The target was a dynein light chain from Lotharella, possibly a single domain of it. Its binding site comprised a strand, the helix that follows it, and a lysine-rich loop near the N-terminus.

Target sequence: MSDAKRPEAKKPEAKKDQNLVVIKVCKMAENMADIAVKTMIEGLEQSNDLHQAADYVKKKFEADKFVDEASGEKISTKGVWHCCIGRKFGAFVTFAEGNYIQFYYRQLCVIIWKSS

Starting antibody Fv: VH: QVQLVQSGGEVKKPGASVKVSCKASGYTYFRNQRSWVRQAPGQGLEWMGWIDFYDGDTNYEQKFQGRVTMTTDTSTGTAYMELRSLTSDDTAVYYCARSKPIYFEGGIVMRMRVWGQGTTVTVSS VL: DIQLTQSPDSLAVSLGERATINCKSSQSMLPSDGIDYSRAWYQQKPGQPPKLLIYWASSRASGVPDRFSGSGSGTDFTLTISSLQAEDVAVYYCQQTYNGIITFGGGTKVDIK

Here is the predicted structure of the unmutated complex.
């Protein structure tokens, strides 16, 4: 018995991008972590410049317009946000409780946090 | 909001098969998996496996390997679980649940936030 | 294989008092920043599907009251209900993910004394 054949409607590309992400530290709710990862990937798709990608993430979060796609409810990102991206660095920051994530995307380390 | 609606209860004889459906309504943009969890009368929860909804990858619990087949129909948003060679020990409520794999340094982490209403399968002579 | 042992099997607690449910696993997921994110807790009332209470070790799911908290270190995890309410009468299950396999504890029935 084999179910290897599937309907043509499958979408493998999005799974491939998500599988390149490994979370190291998560001090935020799941829905906020999801938009952080997604927004960082969007920023990198729009620019090869890491500074511009970090700026994109910061501006998106500070715009405070995210909506939980599953529930339709607003995800509040009000406040001052920061993003650090690089291949190898140390960082220790003070953040507003529940507003910090550190993850790897490919060989890039990404930290996103809200000022306390 | 996402809801999972399962097919109705079934009565089966030993040796038969059962196929339970689980249809999602609402938005399902993120990559998700459907986990299947069963609960025999008066017993605890038992995870059976998951299927990745969009690429069809499966991971079955060893106990069910060879007896279970999980599939999806992405055009309808429906996942299916078929359990073959039923015995009275398979009498249970069968739940589907949305699980989302998150990769942490320690490994893949899953939890089930959205559950179907359950499907009662009774296996009797 | 992961073995996940819940204790006690049942627990009777007076209204407003603390209920403590323990979960012990045979293996610990590799911690990140000292946290084992693989742990979750569920509540189940008769005739209903389970409801997620705690995920990623200690994060409360949406709509879960502050009286529910998750904690733990190593192979030992705890669900605490700081002030038991009538609506908290249910069976509680711990969960762990290990090597892509999901395991549930045996359950703890919580009643009002």
């Amino acid at each position: 018995m084999s179910d290897a054949k599937r309907p043509e409607a499958k979408k493998p590309e999005a799974k491939k991008d998500q599988n390149l992400v490994v979370i190291k530290v998560c001090k935020m709710a799941e829905n906020m972590a999801d938009i952080a990862v997604k927004t960082m990937i969007e920023g990198l798709e729009q620019s090869n410049d890491l500074h511009q990608a970090a700026d994109y993430v910061k501006k998106k979060f500070e715009a405070d317009k995210f909506v939980d796609e599953a529930s339709g409810e607003k995800i509040s990102t009000k406040g001052v946000w920061h993003c650090c991206i690089g291949r190898k660095f140390g960082a220790f920051v003070t953040f507003a409780e529940g507003n910090y994530i550190q993850f790897y995307y490919r060989q890039l380390c990404v930290i996103i946090w809200k000022s306390s | 909001q996402v809801q999972l609606v399962q097919s109705g209860g079934e009565v089966k004889k030993p040796g038969a098969s059962v196929k339970v459906s689980c249809k999602a309504s609402g938005y399902t943009y993120f990559r998700n998996q459907r986990s299947w969890v069963r609960q025999a009368p008066g017993q605890g929860l038992e995870w059976m496996g998951w299927i990745d909804f969009y690429d069809g990858d499966t991971n079955y619990e060893q106990k069910f390997q060879g007896r279970v087949t999980m599939t999806t129909d992405t055009s309808t948003g429906t996942a299916y679980m078929e359990l073959r060679s039923l015995t009275s020990d398979d009498t249970a409520v069968y739940y589907c649940a949305r699980s989302k794999p998150i990769y942490f340094e320690g490994g893949i982490v899953m939890r089930m936030r959205v559950w179907g209403q359950g499907t009662t399968v009774t296996v009797s002579s | 294989d992961i073995q996940l042992t819940q204790s006690p099997d049942s627990l009777a607690v007076s209204l407003g008092e603390r209920a403590t449910i323990n979960c012990k696993s045979s293996q610990s997921m590799l911690p990140s920043d000292g946290i084992d994110y693989s742990r979750a807790w569920y509540q189940q009332k008769p005739g209903q599907p389970p409801k997620l209470l705690i995920y990623w070790a200690s994060s409360r799911a949406s709509g879960v009251p502050d009286r529910f908290s998750g904690s733990g270190s190593g192979t030992d995890f705890t669900l605490t209900i700081s002030s038991l309410q009538a609506e908290d009468v249910a069976v509680y299950y711990c969960q762990q993910t290990y090597n892509g396999i999901i395991t549930f504890g045996g359950g703890t029935k919580v009643d009002i004394k």

Every structure and binding outcome here came from computation, not experiment. Numbering is sequential along each chain, without an antibody scheme, and binder residues are marked heavy or light.

At the start, heavy CDR-H3 formed backbone hydrogen bonds with target Ile23, while light Tyr37 and Trp56 lay against target Cys26. Basic heavy-chain residues paired with Glu30 and Asp34 of the target helix, and the aspartates of heavy CDR-H2 with target Lys15.

## Trial 1

When heavy p.Tyr54Phe was introduced into the parent sequence (the best design so far), predicted binding was weakened. Heavy Tyr54, in CDR-H2, had no steady target contact, yet without its hydroxyl the binder could not be placed confidently. The contacts did not explain this, and tyrosine stayed.

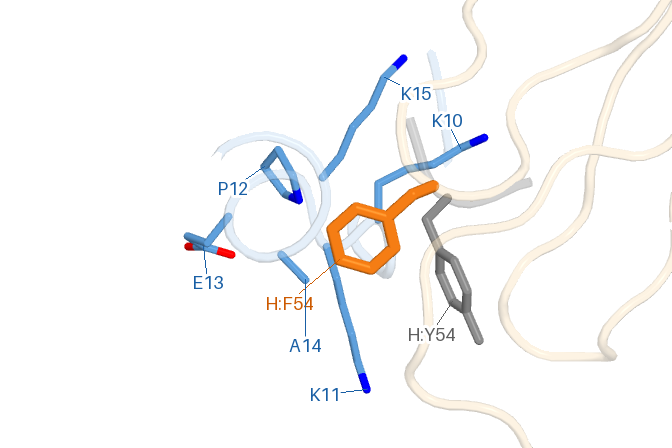
Heavy p.Tyr54Phe laid onto the parent pose, with the old side chain gray, the new one orange and target Lys10 to Lys15 blue. Dashes in these pictures mark polar contacts in a single prediction; only those that persist from model to model count as bonds in the text.

## Trial 2

Light p.Trp56Leu — predicted call: worse. Light Trp56, in CDR-L2, had packed against target Cys26, Glu30 and Ala33, spanning strand and helix. The variant had no reliable pose and was dropped. Leucine was probably too small to cover the same surface as the flat indole.

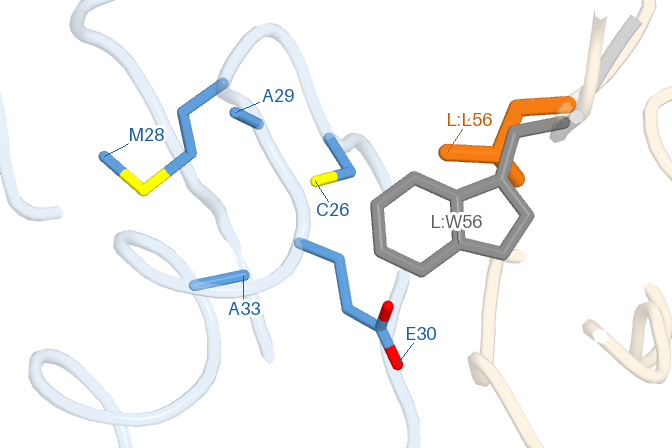
Light p.Trp56Leu overlaid on the parent pose, near target Cys26, Glu30 and Ala33.

## Trial 3

With heavy p.Lys100Tyr, the binder was predicted to hold the target less firmly. Heavy Lys100, in CDR-H3, had formed a salt bridge with target Asp34, which a neutral ring cannot do. That loss may explain why the pose became uncertain. Lysine was retained.

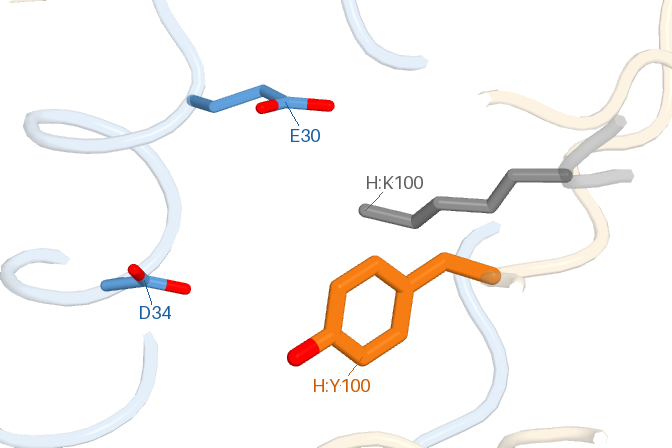
Heavy p.Lys100Tyr beside target Glu30 and Asp34.

## Trial 4

Heavy p.Asp55Gln weakened modelled binding. This CDR-H2 aspartate had paired with the positive charge of target Lys15, and the variant found no convincing placement. Glutamine is longer and uncharged, so it presumably attracted the lysine less well. The parent sequence stood.

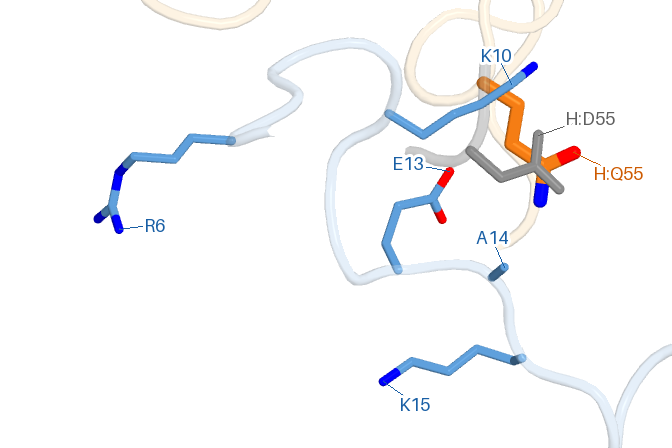
Heavy p.Asp55Gln with target Arg6, Lys10 and Lys15.

## Trial 5

Within the binder, heavy p.Phe104Arg decreased the expected affinity for the target. Heavy Phe104 had rested on target Ile23, a hydrophobic partner that likely suited an aromatic ring better than a charged side chain. No dependable pose emerged, and the replacement was discarded.

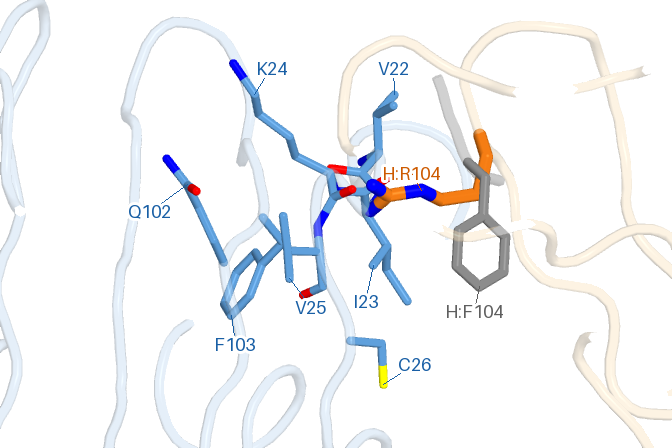
Heavy p.Phe104Arg laid onto the parent pose, alongside target Val22 to Cys26.

## Trial 6

In terms of predicted binding, heavy p.Tyr103Arg made the binder superior to the parent sequence. Heavy Tyr103 had packed against target Asn19. In a shifted pose, arginine hydrogen-bonded to that residue's backbone and lay against target Val22, while the main-chain bond to target Ile23 persisted. Its long aliphatic stem and polar tip apparently suited this junction of loop and strand. The replacement was carried forward.

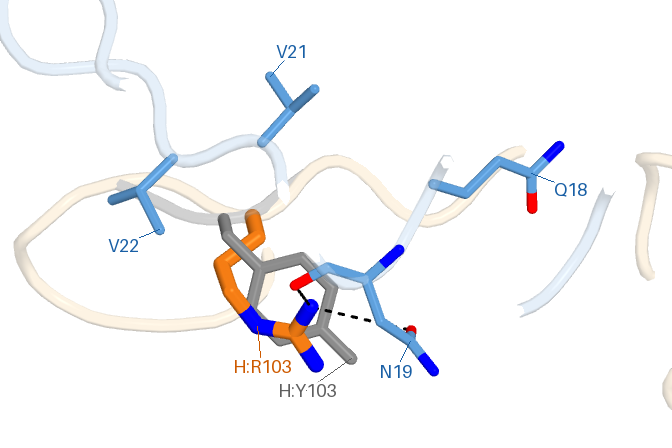
Heavy p.Tyr103Arg with target Gln18, Asn19, Val21 and Val22.

## Trial 7

When heavy p.Phe30Pro + heavy p.Gln33Val + light p.Tyr37Phe were introduced, computed binding was greatly weakened. Neither CDR-H1 residue had a lasting target contact, whereas light Tyr37 had packed against target Cys26 and hydrogen-bonded to its backbone. Losing that hydroxyl plausibly contributed to the unresolved pose, but the trial could not separate the replacements. None was kept.

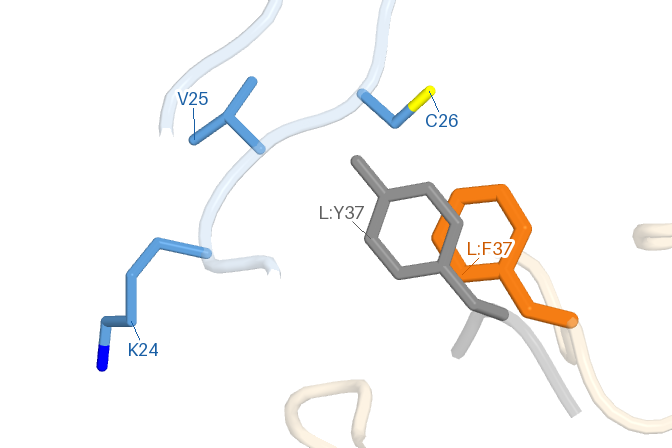
Light p.Tyr37Phe beside target Lys24, Val25 and Cys26.

## Trial 8

Heavy p.Tyr54Lys + heavy p.Ser99Ala + light p.Tyr37Arg — predicted call: far worse. Heavy Tyr54 by now lay against target Pro12 and Lys15, light Tyr37 held target Cys26, and heavy Ser99 had no regular partner. The variant could not be positioned reliably and was set aside. Exchanging aromatic rings for positive charges near the target's lysines may have cost packing and added repulsion.

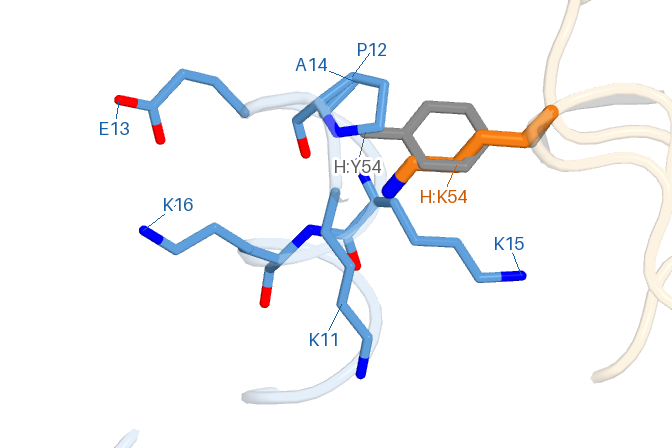
Heavy p.Tyr54Lys overlaid on the parent pose, with target Lys11 to Lys16.

## Trial 9

With heavy p.Lys100Leu + heavy p.Arg111Thr + light p.Ile35Glu, the modelled binder held the target far less firmly. Heavy Lys100 and Arg111 had formed salt bridges with target Asp34 and Glu30, respectively, while light Ile35 only grazed target Lys27. No trustworthy pose remained, perhaps because the acidic helix lost both partners at once. The set was rejected.

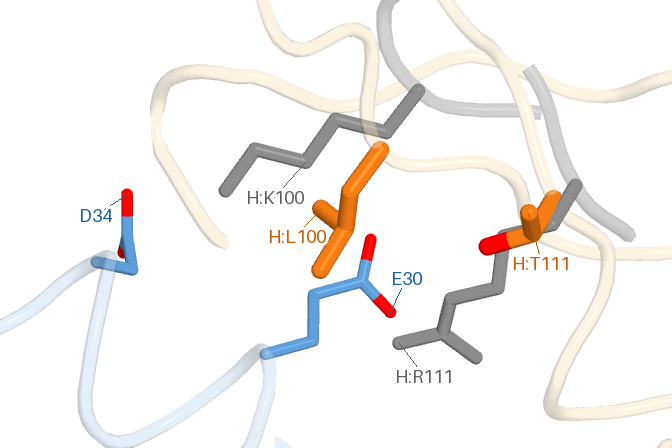
Heavy p.Lys100Leu + heavy p.Arg111Thr with target Glu30 and Asp34.

## Trial 10

Heavy p.Phe30Pro + heavy p.Asn32Asp + heavy p.Ile102Met greatly improved predicted binding. Heavy Pro30 brushed target Lys15 and Gln18, where phenylalanine had made no steady contact, and heavy position 32 remained unengaged. Heavy Met102 lightly touched target Ile23 and Asp34, replacing isoleucine's packing on Ile23.

Nearby, heavy Tyr29 gained packing against target Ala70, and heavy Arg31 against target Lys15. The benefit may therefore have been indirect, through a reshaped CDR-H1, although no single replacement could be credited. All three entered the parent sequence.

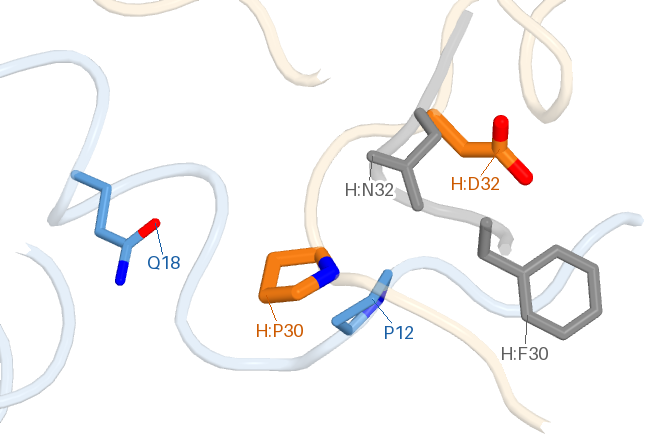
Heavy p.Phe30Pro + heavy p.Asn32Asp near target Pro12 and Gln18, with the old binder laid onto the new pose.

## Trial 11

Within the binder, light p.Tyr37Ile sharply decreased computed affinity. Isoleucine kept neither the packing nor the hydrogen bond with target Cys26. The pose moved, separating heavy Tyr29 from target Ala70 and light Asp33 from target Val25, and breaking the backbone bond between heavy Glu105 and target Ile23. The tyrosine's reach and hydroxyl seemed to help align the binder along the strand, and it was retained.

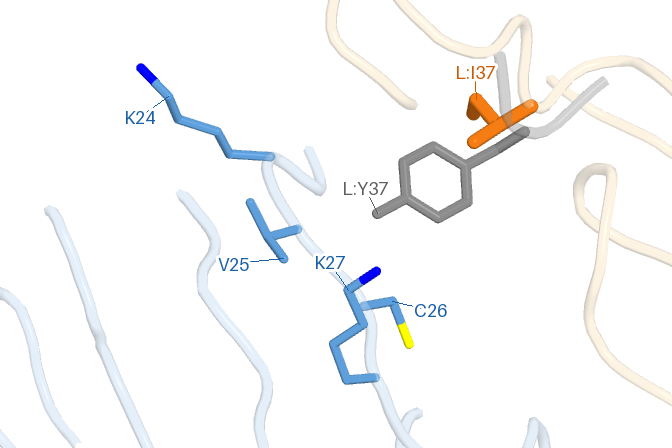
Light p.Tyr37Ile alongside target Lys24 to Lys27.

## Trial 12

In terms of expected binding, heavy p.Asp52Asn + heavy p.Pro101Leu + heavy p.Arg103Tyr made the binder inferior to the parent sequence. Heavy position 52 lost its salt bridge with target Lys15, and heavy position 101 had no steady contact either way. The restored heavy Tyr103 kept its backbone bond but packed against target Asn19 instead of Val22. The pose shifted, and heavy Arg31 also left target Lys15. Both the lost charge and the reversal of trial 6 could have contributed. Nothing was carried forward.

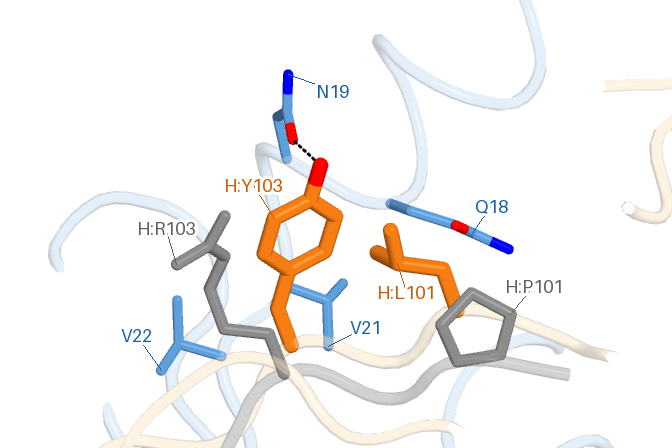
Heavy p.Pro101Leu + heavy p.Arg103Tyr with target Gln18, Asn19, Val21 and Val22.

## Trial 13

When heavy p.Tyr27Thr + heavy p.Phe104Trp + light p.Ser32Ala were introduced, predicted binding was much weakened. Heavy Tyr27 had rested on target Ala70 and heavy Phe104 on target Ile23, while light Ser32 skimmed target Lys24. Threonine may have been too short or tryptophan too bulky, but without a credible pose the cause stayed open. The parent sequence was unchanged.

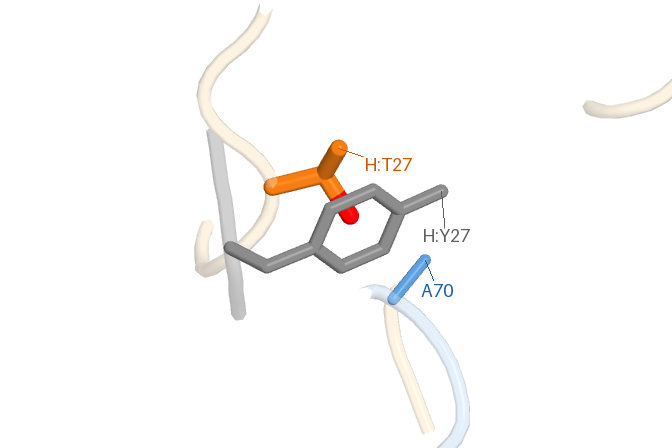
Heavy p.Tyr27Thr laid onto the parent pose, next to target Ala70.

## Trial 14

Heavy p.Pro30Leu + heavy p.Arg103Pro + heavy p.Phe104Trp — predicted call: far worse. Heavy Pro30 had only light contact with target Lys15 and Gln18, whereas heavy Arg103 and Phe104 had packed along target Val22 and Ile23. Proline lacks an amide hydrogen and restricts the backbone, so at heavy position 103 it may have disrupted main-chain pairing with target Ile23, though it was not tested alone. The variant had no clear placement and was dropped.

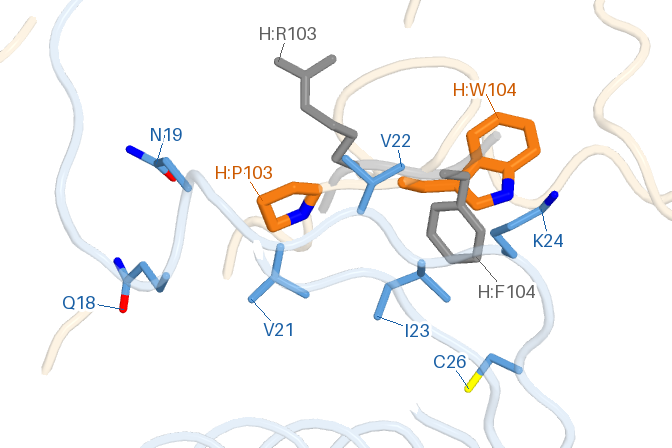
Heavy p.Arg103Pro + heavy p.Phe104Trp with target Asn19, Val22 and Ile23.

## Trial 15

With heavy p.Tyr29Ser + heavy p.Arg111Thr + light p.Ile35Glu, the binder was predicted to hold the target more firmly. Light Glu35 turned a glancing contact with target Lys27 into a salt bridge. Heavy Ser29 gave up target Ala70, heavy Thr111 gave up target Glu30, and light Asp33 no longer packed against target Val25.

Other residues took over at the helix. Heavy Arg113 formed a salt bridge with target Glu30, heavy Lys100 packed against that glutamate, and heavy Arg31 left target Lys15 to pair with target Asp34. The new charge pairs probably outweighed the losses. Trial 9 had shared two of these replacements but also removed heavy Lys100, which may account for part of the contrast. All three were adopted.

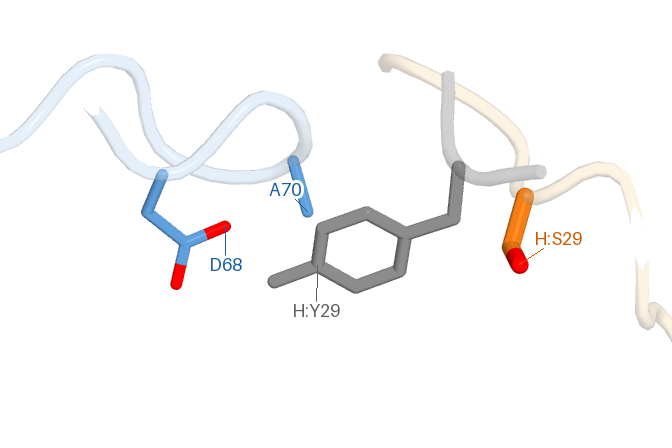
Heavy p.Tyr29Ser near target Asp68 and Ala70.

## Trial 16

Heavy p.Lys100Leu weakened computed binding. Leucine lost the salt bridge with target Asp34 and scarcely reached target Glu30, while heavy Tyr54 lost its packing against target Lys11. As with tyrosine in trial 3, a neutral side chain seemed a poor match for this acidic patch. Lysine stayed.

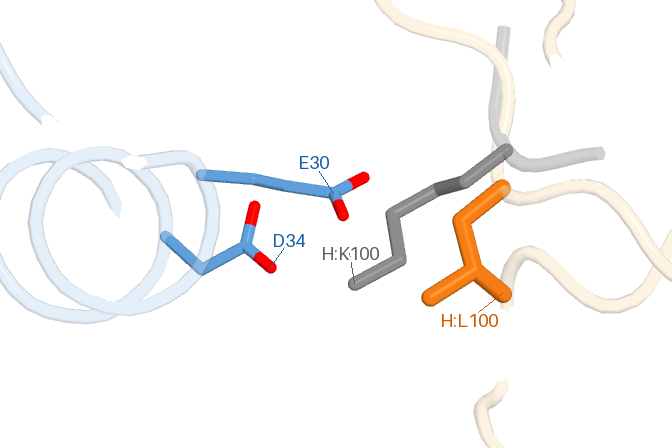
Heavy p.Lys100Leu beside target Glu30 and Asp34.

## Trial 17

Within the binder, heavy p.Asp52Asn + heavy p.Lys100Leu + light p.Ile101Pro greatly decreased predicted affinity. Heavy Leu100 packed against target Glu30 but could not pair with target Asp34. Heavy Asp52 no longer had a steady target contact, and neither did light Ile101 in CDR-L3 or their replacements. In the altered pose, heavy Gln1 gained a hydrogen bond to target Glu73 and heavy Tyr54 left target Lys11. The contacts did not clearly explain why the loss exceeded that from leucine alone. The set was discarded.

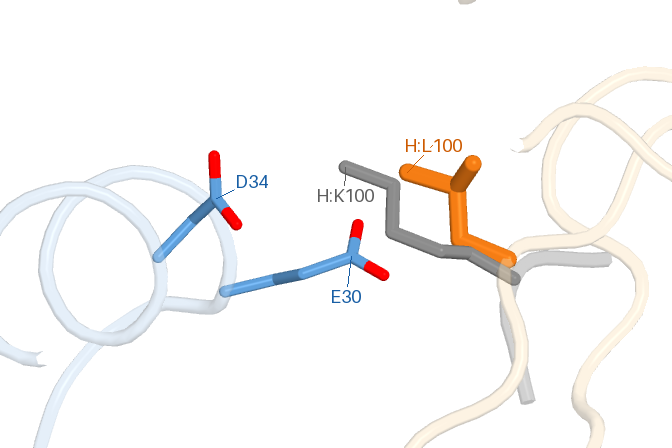
Heavy p.Lys100Leu with target Glu30 and Asp34.

## The resulting design

The best design came from trial 15, with a confidently modelled interface and far better predicted binding than the start. It carried heavy p.Tyr29Ser + p.Phe30Pro + p.Asn32Asp + p.Ile102Met + p.Tyr103Arg + p.Arg111Thr, together with light p.Ile35Glu.

Final sequence: VH: QVQLVQSGGEVKKPGASVKVSCKASGYTSPRDQRSWVRQAPGQGLEWMGWIDFYDGDTNYEQKFQGRVTMTTDTSTGTAYMELRSLTSDDTAVYYCARSKPMRFEGGIVMTMRVWGQGTTVTVSS VL: DIQLTQSPDSLAVSLGERATINCKSSQSMLPSDGEDYSRAWYQQKPGQPPKLLIYWASSRASGVPDRFSGSGSGTDFTLTISSLQAEDVAVYYCQQTYNGIITFGGGTKVDIK

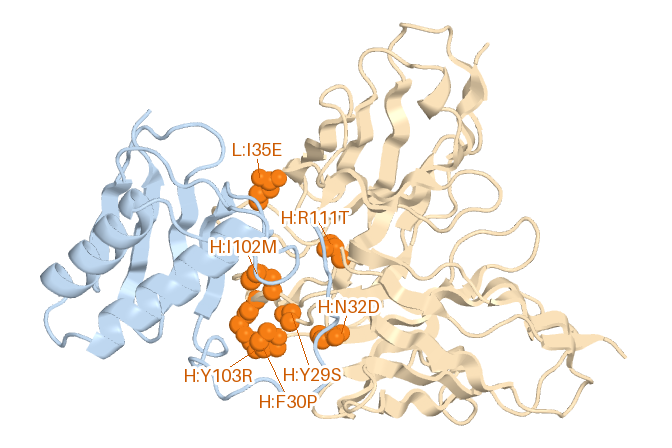
The whole final complex, with the target pale blue, the binder pale orange and side chains that differ from the start as orange spheres.

## What the predictions favored

Along the strand, the predictions favored backbone pairing of heavy Arg103 and Glu105 with target Ile23, whose side chain was covered by hydrophobic heavy Met102 and Phe104. Arginine, lying against target Val22, was preferred to tyrosine at heavy position 103. Target Cys26 suited large aromatics: light Tyr37 bonded to its backbone, and light Trp56 reached from it to the helix, where light Tyr55 also engaged target Glu30.

Around this core, they favored complementary charges: heavy Lys100 and Arg31 for target Asp34, heavy Arg113 for target Glu30, and light Glu35 for target Lys27. Rings covered the loops, with heavy Pro30 and Tyr54 against target Pro12, and heavy Tyr27 against target Glu69 and Ala70.

Single replacements argued against neutralizing heavy Lys100 or Asp55, putting arginine at heavy position 104, removing the hydroxyl of heavy Tyr54, or exchanging light Tyr37 or Trp56 for smaller aliphatic residues. Proline at heavy position 103 and tryptophan at 104 also looked unfavorable, but were tried only alongside other replacements.